Nanobody mutations at the surface of a P-II nitrogen regulator

The target is a P-II family nitrogen regulator, one of a group of small signalling proteins that help cells control nitrogen metabolism. The site considered here consists of two helices and nearby loops, where alanines and leucines lie among acidic and polar residues.

Target sequence: MTTQKIEAIIRVSALELVEEALKNAGVSGLTISRVRGYGAYRNYFRDDWTHRYARLEIFTSRAREIADLIVDSAHTGQAGDGIVAIEPVDEVIRIKTRDGFQSGED

Starting nanobody sequence: QVQLVESGGGLVQPGGSLRLSCAASGFTISDYMMIWVRQAPGKGPEWIAYIFGSGSTMRDDSTKGRFTISRDNAKNTLYLQMTSLKPEDTALYYCARNNRKDLNSLYRGPGTQVTVSS

Folding the sequences together gives this model.
């Protein structure tokens, strides 16, 4: 198994459910930041106080499963639902132990 | 109106098998992630199996591969096939769907009791 990085941009309104789903799926590490942006479906000057986004970053060996979970948890079918990307990672190093993540490790 | 109604629970001996059903109405189950959740007395809810809109599945490691989620889209029905049942599987089992109007909540059914005892 290979550790990959998931980066997701989702509505803040979906964040509680997505966090609960990830916790129940056994995801132990999750980084969340608040972000602003724009694209074909959103202009950040138009509704930035009513439509806000969060960026999630997760390192996992279960990337396809976790991405599917995020997509379905955050899906409304309306423009602006967000995106999920799965990215390869050469190495993930735990600062506490100074060791790299090996295949199949959290 | 969204409704979920579970059935198929009951008393079963350790090592036995049981198939739970969840009849859905008011929505199309293949449009949503569907979940089986169980809750034993004095314990919090445990999300044990997932089926995504695509039809792919994921399950919680705590069941050790003994439980399989599936659906029949023509019948709008979700299933949980349980095998090699153990006393620690005793719980109320219910199916759930996200609430797209309030993403902080789930629609769920009343559940069906599974009791595994000698």
């Amino acid at each position: 198994m290979t550790t990959q990085k998931i980066e997701a941009i989702i509505r803040v309104s979906a964040l509680e459910l997505v966090e609960e789903a990830l916790k129940n799926a056994g995801v132990s590490g999750l980084t969340i930041s608040r972000v602003r942006g724009y694209g074909a479906y959103r202009n950040y000057f138009r509704d930035d106080w009513t439509h806000r986004y969060a960026r999630l970053e997760i390192f996992t060996s279960r990337a396809r499963e976790i991405a599917d979970l995020i997509v379905d948890s955050a899906h409304t079918g309306q423009a602006g639902d967000g995106i999920v990307a799965i990215e390869p990672v050469d190495e993930v190093i735990r600062i506490k132990t100074r060791d790299g993540f090996q295949s199949g490790e959290d | 109106q969204v409704q979920l109604v579970e059935s198929g629970g009951g008393l079963v001996q350790p090592g036995g098998s049981l198939r739970l059903s969840c009849a859905a109405s008011g929505f199309t189950i293949s449009d949503y992630m569907m979940i089986w959740v169980r809750q034993a007395p004095g314990k919090g809810p445990e999300w044990i199996a997932y089926i995504f809109g695509s039809g792919s599945t994921m399950r919680d490691d705590s069941t050790k591969g003994r439980f399989t989620i599936s659906r029949d889209n023509a019948k709008n029905t979700l299933y949980l096939q349980m095998t090699s049942l153990k006393p620690e599987d005793t719980a109320l089992y219910y199916c759930a769907r996200n609430n797209r109007k309030d993403l902080n909540s789930l629609y769920r059914g009343p559940g069906t009791q599974v009791t595994v005892s000698s």

On the target, one helix contributes residues from Ser13 to Ala25 and the other from Glu65 to Ala74, with Arg62, His75 and Thr76 in loops. Numbering runs sequentially along each chain and follows no antibody scheme. The structures are computed, and every change in binding is predicted rather than measured. Each design is made from the best one so far, called the parent, and compared with it.

The first design pairs Y50L with M58Y in CDR2, the nanobody's second binding loop, and comes out behind in the prediction. It removes an aromatic ring at one position and adds one at another. Neither it nor the starting nanobody can be placed reliably on the target, so contacts offer no explanation.

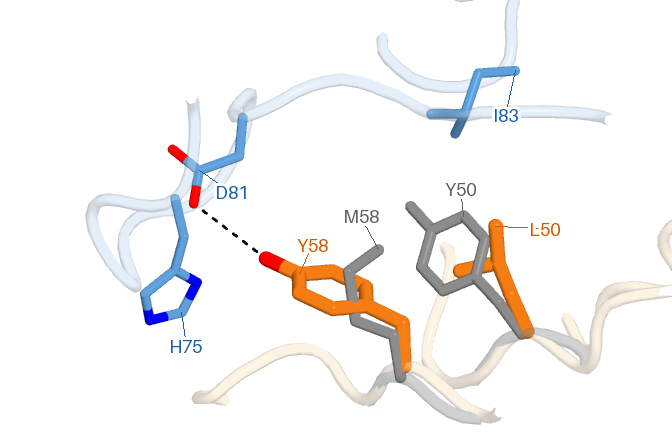
Y50L and M58Y with the old binder laid onto the new pose, showing old side chains in gray, new ones in orange and target His75, Asp81 and Ile83 in blue. These views use one predicted model apiece and draw its polar contacts as dashes; the discussion ignores those that don't recur across predictions.

L103I, in CDR3, is expected to reduce affinity. Isoleucine is as large and about as hydrophobic as leucine but branches closer to the backbone. Shape may therefore matter here, although the binding mode is uncertain with either residue.

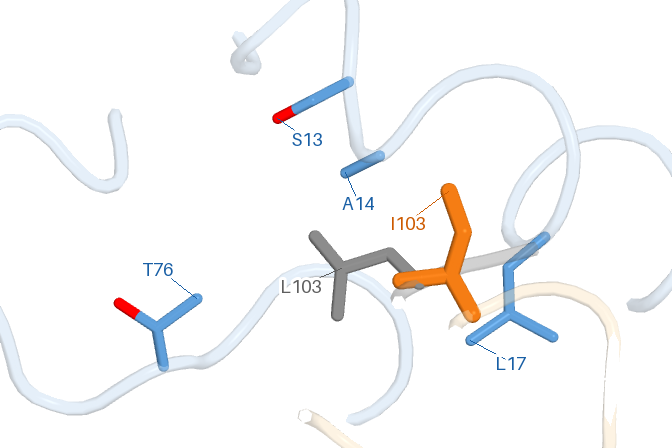
L103I with target Ser13, Ala14, Leu17 and Thr76.

Combining M33N in CDR1 with F52H in CDR2 puts the design behind in the prediction. Both mutations replace hydrophobic side chains with more polar ones. With no dependable complex before or after, the cost cannot be traced to either.

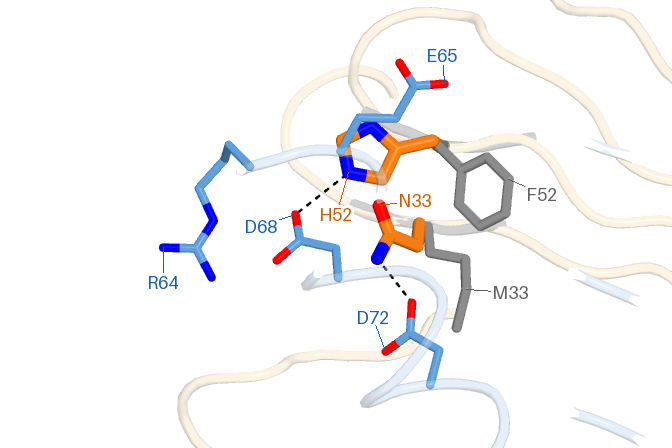
M33N and F52H, the old binder laid onto the new pose, with target Arg64, Glu65, Asp68 and Asp72.

R100E and L103P together are expected to reduce affinity. One reverses a charge in CDR3 and the other constrains its backbone. The nanobody's placement stays unresolved, which leaves the cause open.

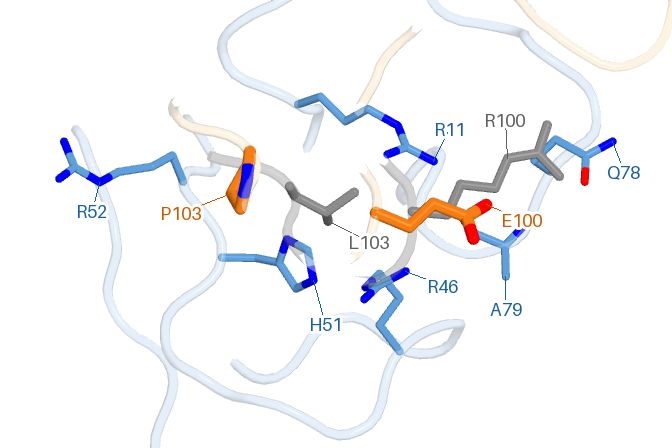
R100E and L103P, the old binder laid onto the new pose, with target Arg11, Arg46, His51, Arg52, Gln78 and Ala79.

With M33K alone, the design comes out behind in the prediction. Lysine keeps a long, flexible chain like methionine's but ends in a positive charge. Again there are no trustworthy contacts to compare, and the starting sequence remains the parent.

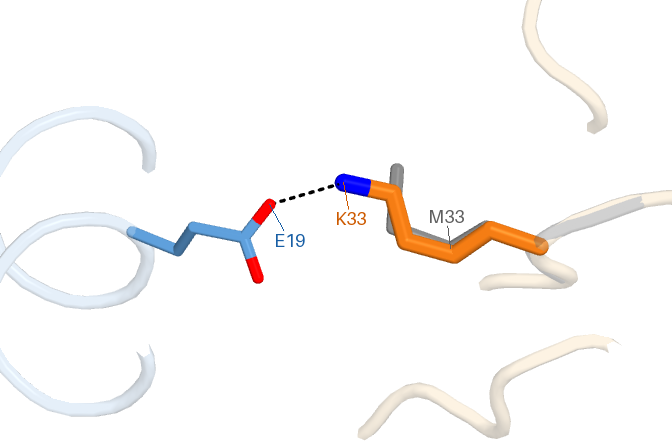
M33K, the old binder laid onto the new pose, with target Glu19.

F52L is expected to enhance affinity. The nanobody now takes up a well-defined position, with its Leu52 resting against Asp68, Leu69 and Asp72 on one target helix. Leucine is hydrophobic without having a rigid ring, so it may fit this surface better than phenylalanine or the histidine tried earlier as part of a pair. This design becomes the parent.

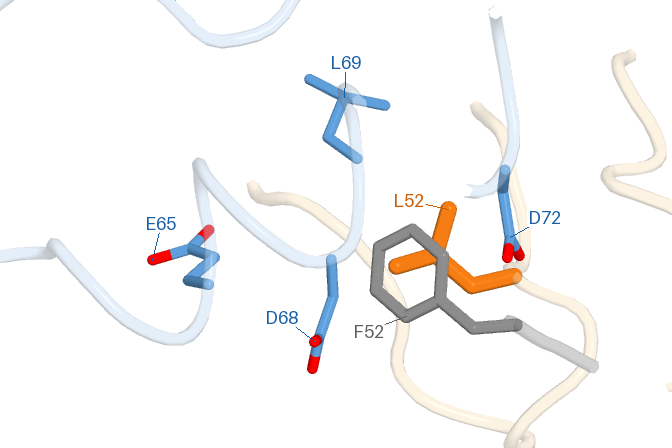
F52L with target Glu65, Asp68, Leu69 and Asp72.

R100W comes out far behind the new parent in the prediction. The nanobody's Arg100 lies along target His75 and Thr76, and with tryptophan there the complex is no longer well defined. A flexible arginine may follow this loop in a way that a broad, rigid ring system cannot.

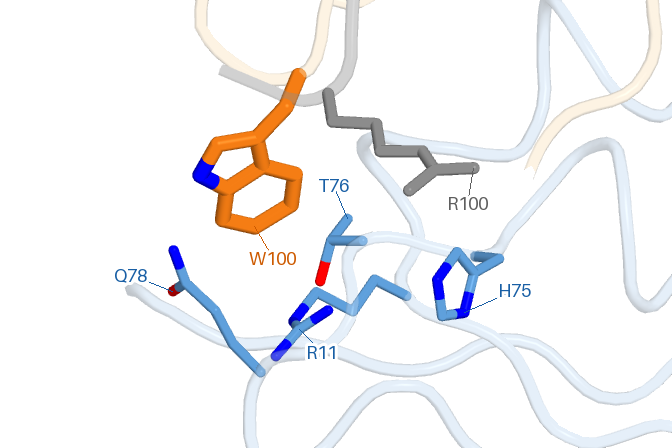
R100W with target Arg11, His75, Thr76 and Gln78.

Reduced affinity is also expected from N104M. The parent's Asn104 only grazes target Ser13 and Glu16, yet the methionine version has no reliable placement. Such faint contacts do not explain the loss.

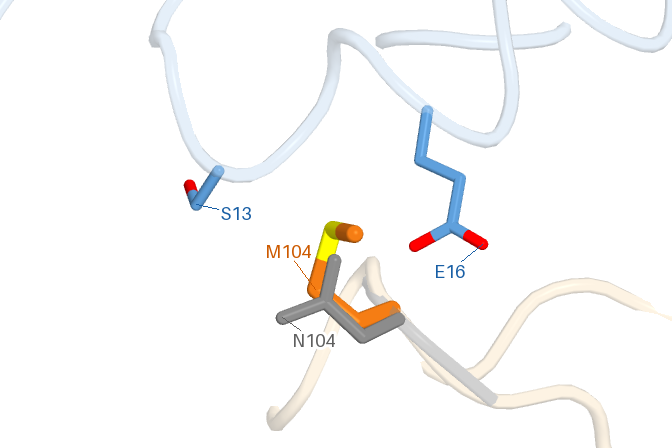
N104M with target Ser13 and Glu16.

M33K, this time in the parent carrying Leu52, falls far behind in the prediction. The nanobody's Met33 sits against target Ser73, while the lysine design has no settled binding mode. A plausible reason is that a charge here would have to shed water without finding a suitably placed partner, even on a target rich in acidic residues.

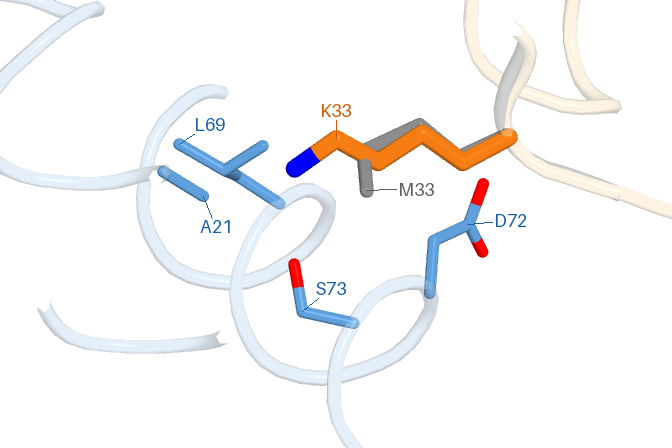
M33K, the variant laid onto the parent's pose, with target Ala21, Leu69, Asp72 and Ser73.

The pair M58F and L103P is expected to reduce affinity sharply. In the parent, Met58 meets target Glu65 and Leu69, and Leu103 nestles against target Ser13, Ala14 and Thr76. The mutant cannot be positioned with confidence. Proline could remove that leucine's packing and distort CDR3, or phenylalanine could crowd the helix, and this design cannot separate the two.

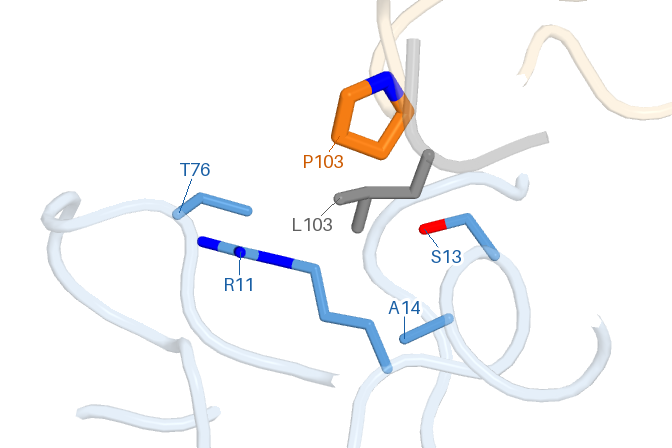
L103P with target Arg11, Ser13, Ala14 and Thr76.

G53R comes out far ahead in the prediction. The nanobody's Gly53 offers only a backbone hydrogen bond to target Asp72. Arginine keeps that bond, lays its side chain against the same aspartate and forms a salt bridge with it. Adding a complementary charge where the backbone is already anchored probably accounts for much of the gain.

Nearby nanobody residues adjust as well. Tyr50 gives up its contact with target Asn24 and its hydrogen bond to the Ala25 backbone, and bonds to target Glu65 instead. Leu52 loses touch with target Asp72, and Arg59 comes close to the like charge of target Arg62. Arg53 is carried forward alongside Leu52.

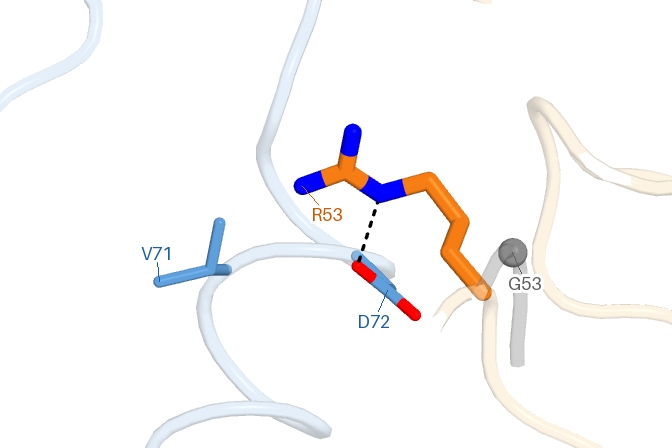
G53R with target Val71 and Asp72.

For Y50K with L103Q, a large reduction in affinity is expected. The parent's Tyr50 covers target Ala25 and Leu69 while hydrogen bonding to Glu65, and its Leu103 contacts target Ser13, Ala14 and Thr76. After the mutations, the placement becomes uncertain. Both put a charged or polar group where the target presents nonpolar side chains, so either or both could be responsible.

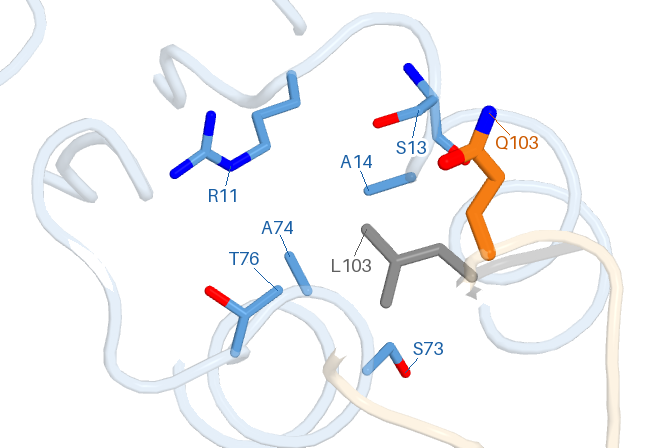
L103Q, the variant laid onto the parent's pose, with target Arg11, Ser13, Ala14, Ser73, Ala74 and Thr76.

A design carrying R100Y and N104R comes out behind in the prediction. Its Tyr100 still touches target Thr76 but loses the His75 contact that arginine makes, and its Arg104 only brushes target Ser13 and Glu16, as asparagine does. Elsewhere, the nanobody's Leu52 regains target Asp72 and its Asn98 hydrogen bonds to the His75 backbone, without making up the difference. Taken with R100W, this suggests that rings suit position 100 poorly, though N104R may contribute.

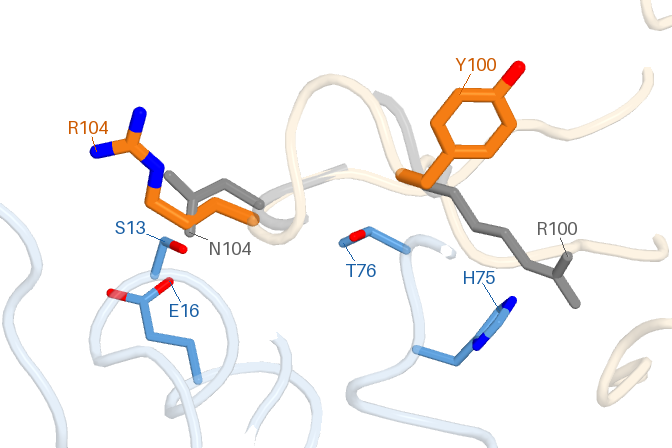
R100Y and N104R with target Ser13, Glu16, His75 and Thr76.

R59W is expected to reduce affinity greatly. The nanobody's Arg59 lies against target Arg62, a pairing of positive charges that looks unfavorable. Tryptophan removes it but makes only a glancing contact with target Asn24. Meanwhile the nanobody's Tyr50 loses its hydrogen bond to target Glu65 and picks up Ala21 and Asn24, and its Leu52 touches target Asp72 again. The lost packing and rearranged CDR2 contacts may cost more than relieving the repulsion saves.

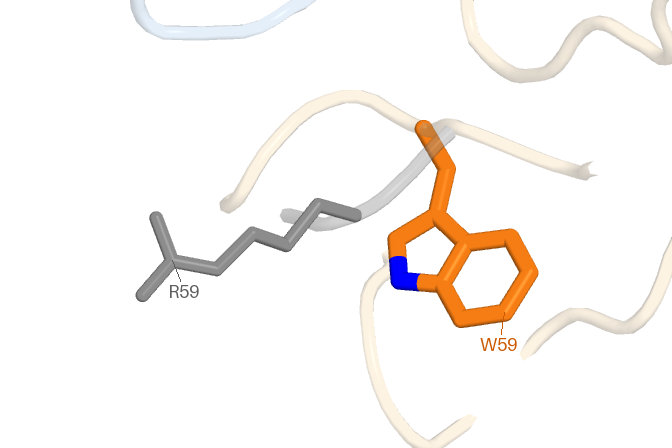
R59W, the old binder laid onto the new pose, with no target residue near enough to be drawn.

N98P together with N104R comes out ahead in the prediction. The nanobody's Pro98 rests on target Leu17, as asparagine does, and its Arg104 just skims target Ser13. Its Leu103 exchanges target Ser13 for Ala74, while its Tyr50 loses the hydrogen bond to target Glu65. Proline may stiffen CDR3 and give Leu17 a less polar neighbor, but neither mutation is tested alone, so the credit belongs to the pair. Both pass into the new parent.

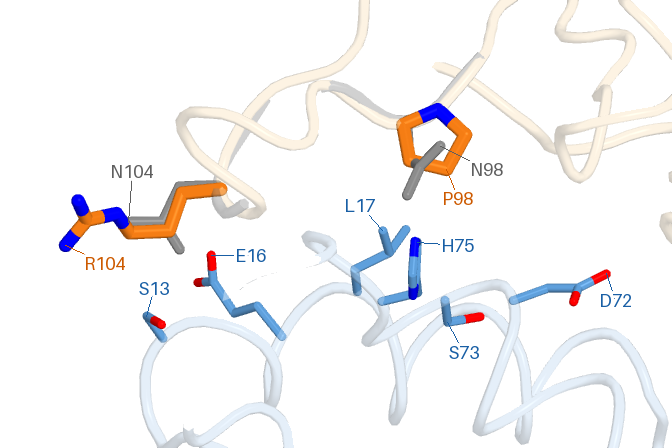
N98P and N104R with target Ser13, Glu16, Leu17, Asp72, Ser73 and His75.

L106P is expected to reduce affinity. The parent's Leu106 makes a hydrophobic contact with target Leu17, whereas proline keeps no consistent contact with the target. The nanobody's Arg59 also loses its close approach to target Arg62. Most likely the short proline ring cannot reach the surface that leucine covers.

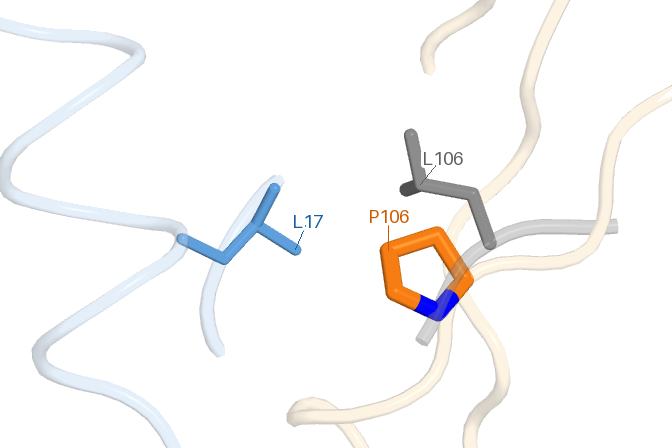
L106P with target Leu17.

Y50Q leaves the design behind its parent in the prediction. Tyrosine lies over target Ala25 and Leu69, while glutamine contacts Ala21 and Asn24 and hydrogen bonds to the Ala21 backbone. Other contacts appear: nanobody Met33 meets target Ala21, Met58 meets target Ala25, and the Trp47 backbone bonds to target Asn24. However, nanobody Arg59 loses its salt bridge with target Glu65 and its proximity to Arg62, and nanobody Leu106 leaves target Leu17. The new hydrogen bonds seem not to repay these losses and the removal of a ring that spans both helices.

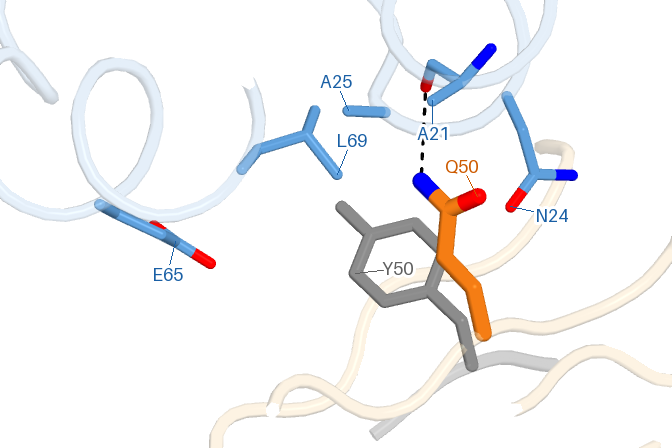
Y50Q with target Ala21, Asn24, Ala25, Glu65 and Leu69.

The best design overall carries F52L, G53R, N98P and N104R. It comes out far ahead of the starting nanobody in the prediction, and its interface is modelled with confidence.

Final nanobody sequence: QVQLVESGGGLVQPGGSLRLSCAASGFTISDYMMIWVRQAPGKGPEWIAYILRSGSTMRDDSTKGRFTISRDNAKNTLYLQMTSLKPEDTALYYCARPNRKDLRSLYRGPGTQVTVSS

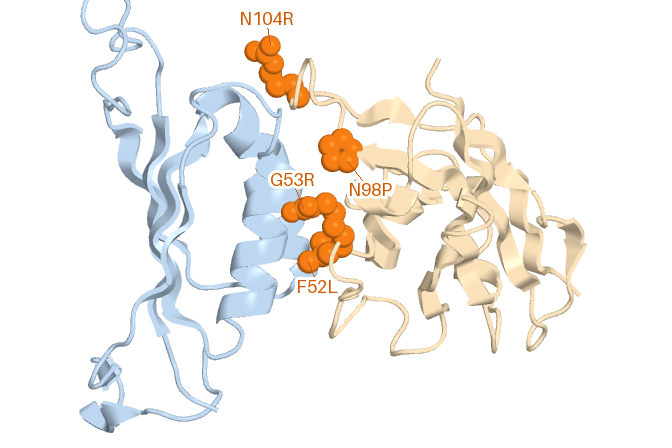
The whole final complex, with the target in pale blue, the nanobody in pale orange and the side chains that differ from the start as orange spheres.

On the helix carrying target Asp72, the predictions favor compact hydrophobic packing next to a matching charge. The nanobody's Leu52 covers target Asp68, Leu69 and Asp72, and its Arg53 holds Asp72 through both backbone and side chain. These two have the clearest support, since each improves the prediction as a single mutation. An aromatic Tyr50 bridging target Ala25 and Leu69 is also preferred, as is Arg59, which pairs with target Glu65 in the final model despite the nearby Arg62.

Across the rest of the site, the predictions favor mostly nonpolar side chains. Target Leu17 is met by the nanobody's Leu106, Pro98 and framework Trp47, although Trp47 is never varied and Pro98 is supported only together with Arg104. The nanobody's Leu103 fits against target Ala14, Ala74 and Thr76, and its Met33 against target Asp72 and Ser73. At the target's His75 and Thr76 loop, the preference is for a long, flexible arginine at position 100.

The changes to avoid, as far as these predictions go, are lysine at nanobody position 33, bulky rings at 59 and 100, glutamine at 50, methionine at 104, proline at 106 and even a swap as conservative as isoleucine at 103. The favored binder keeps its nonpolar contacts on both helices and places positive charge where it can reach a particular acidic side chain.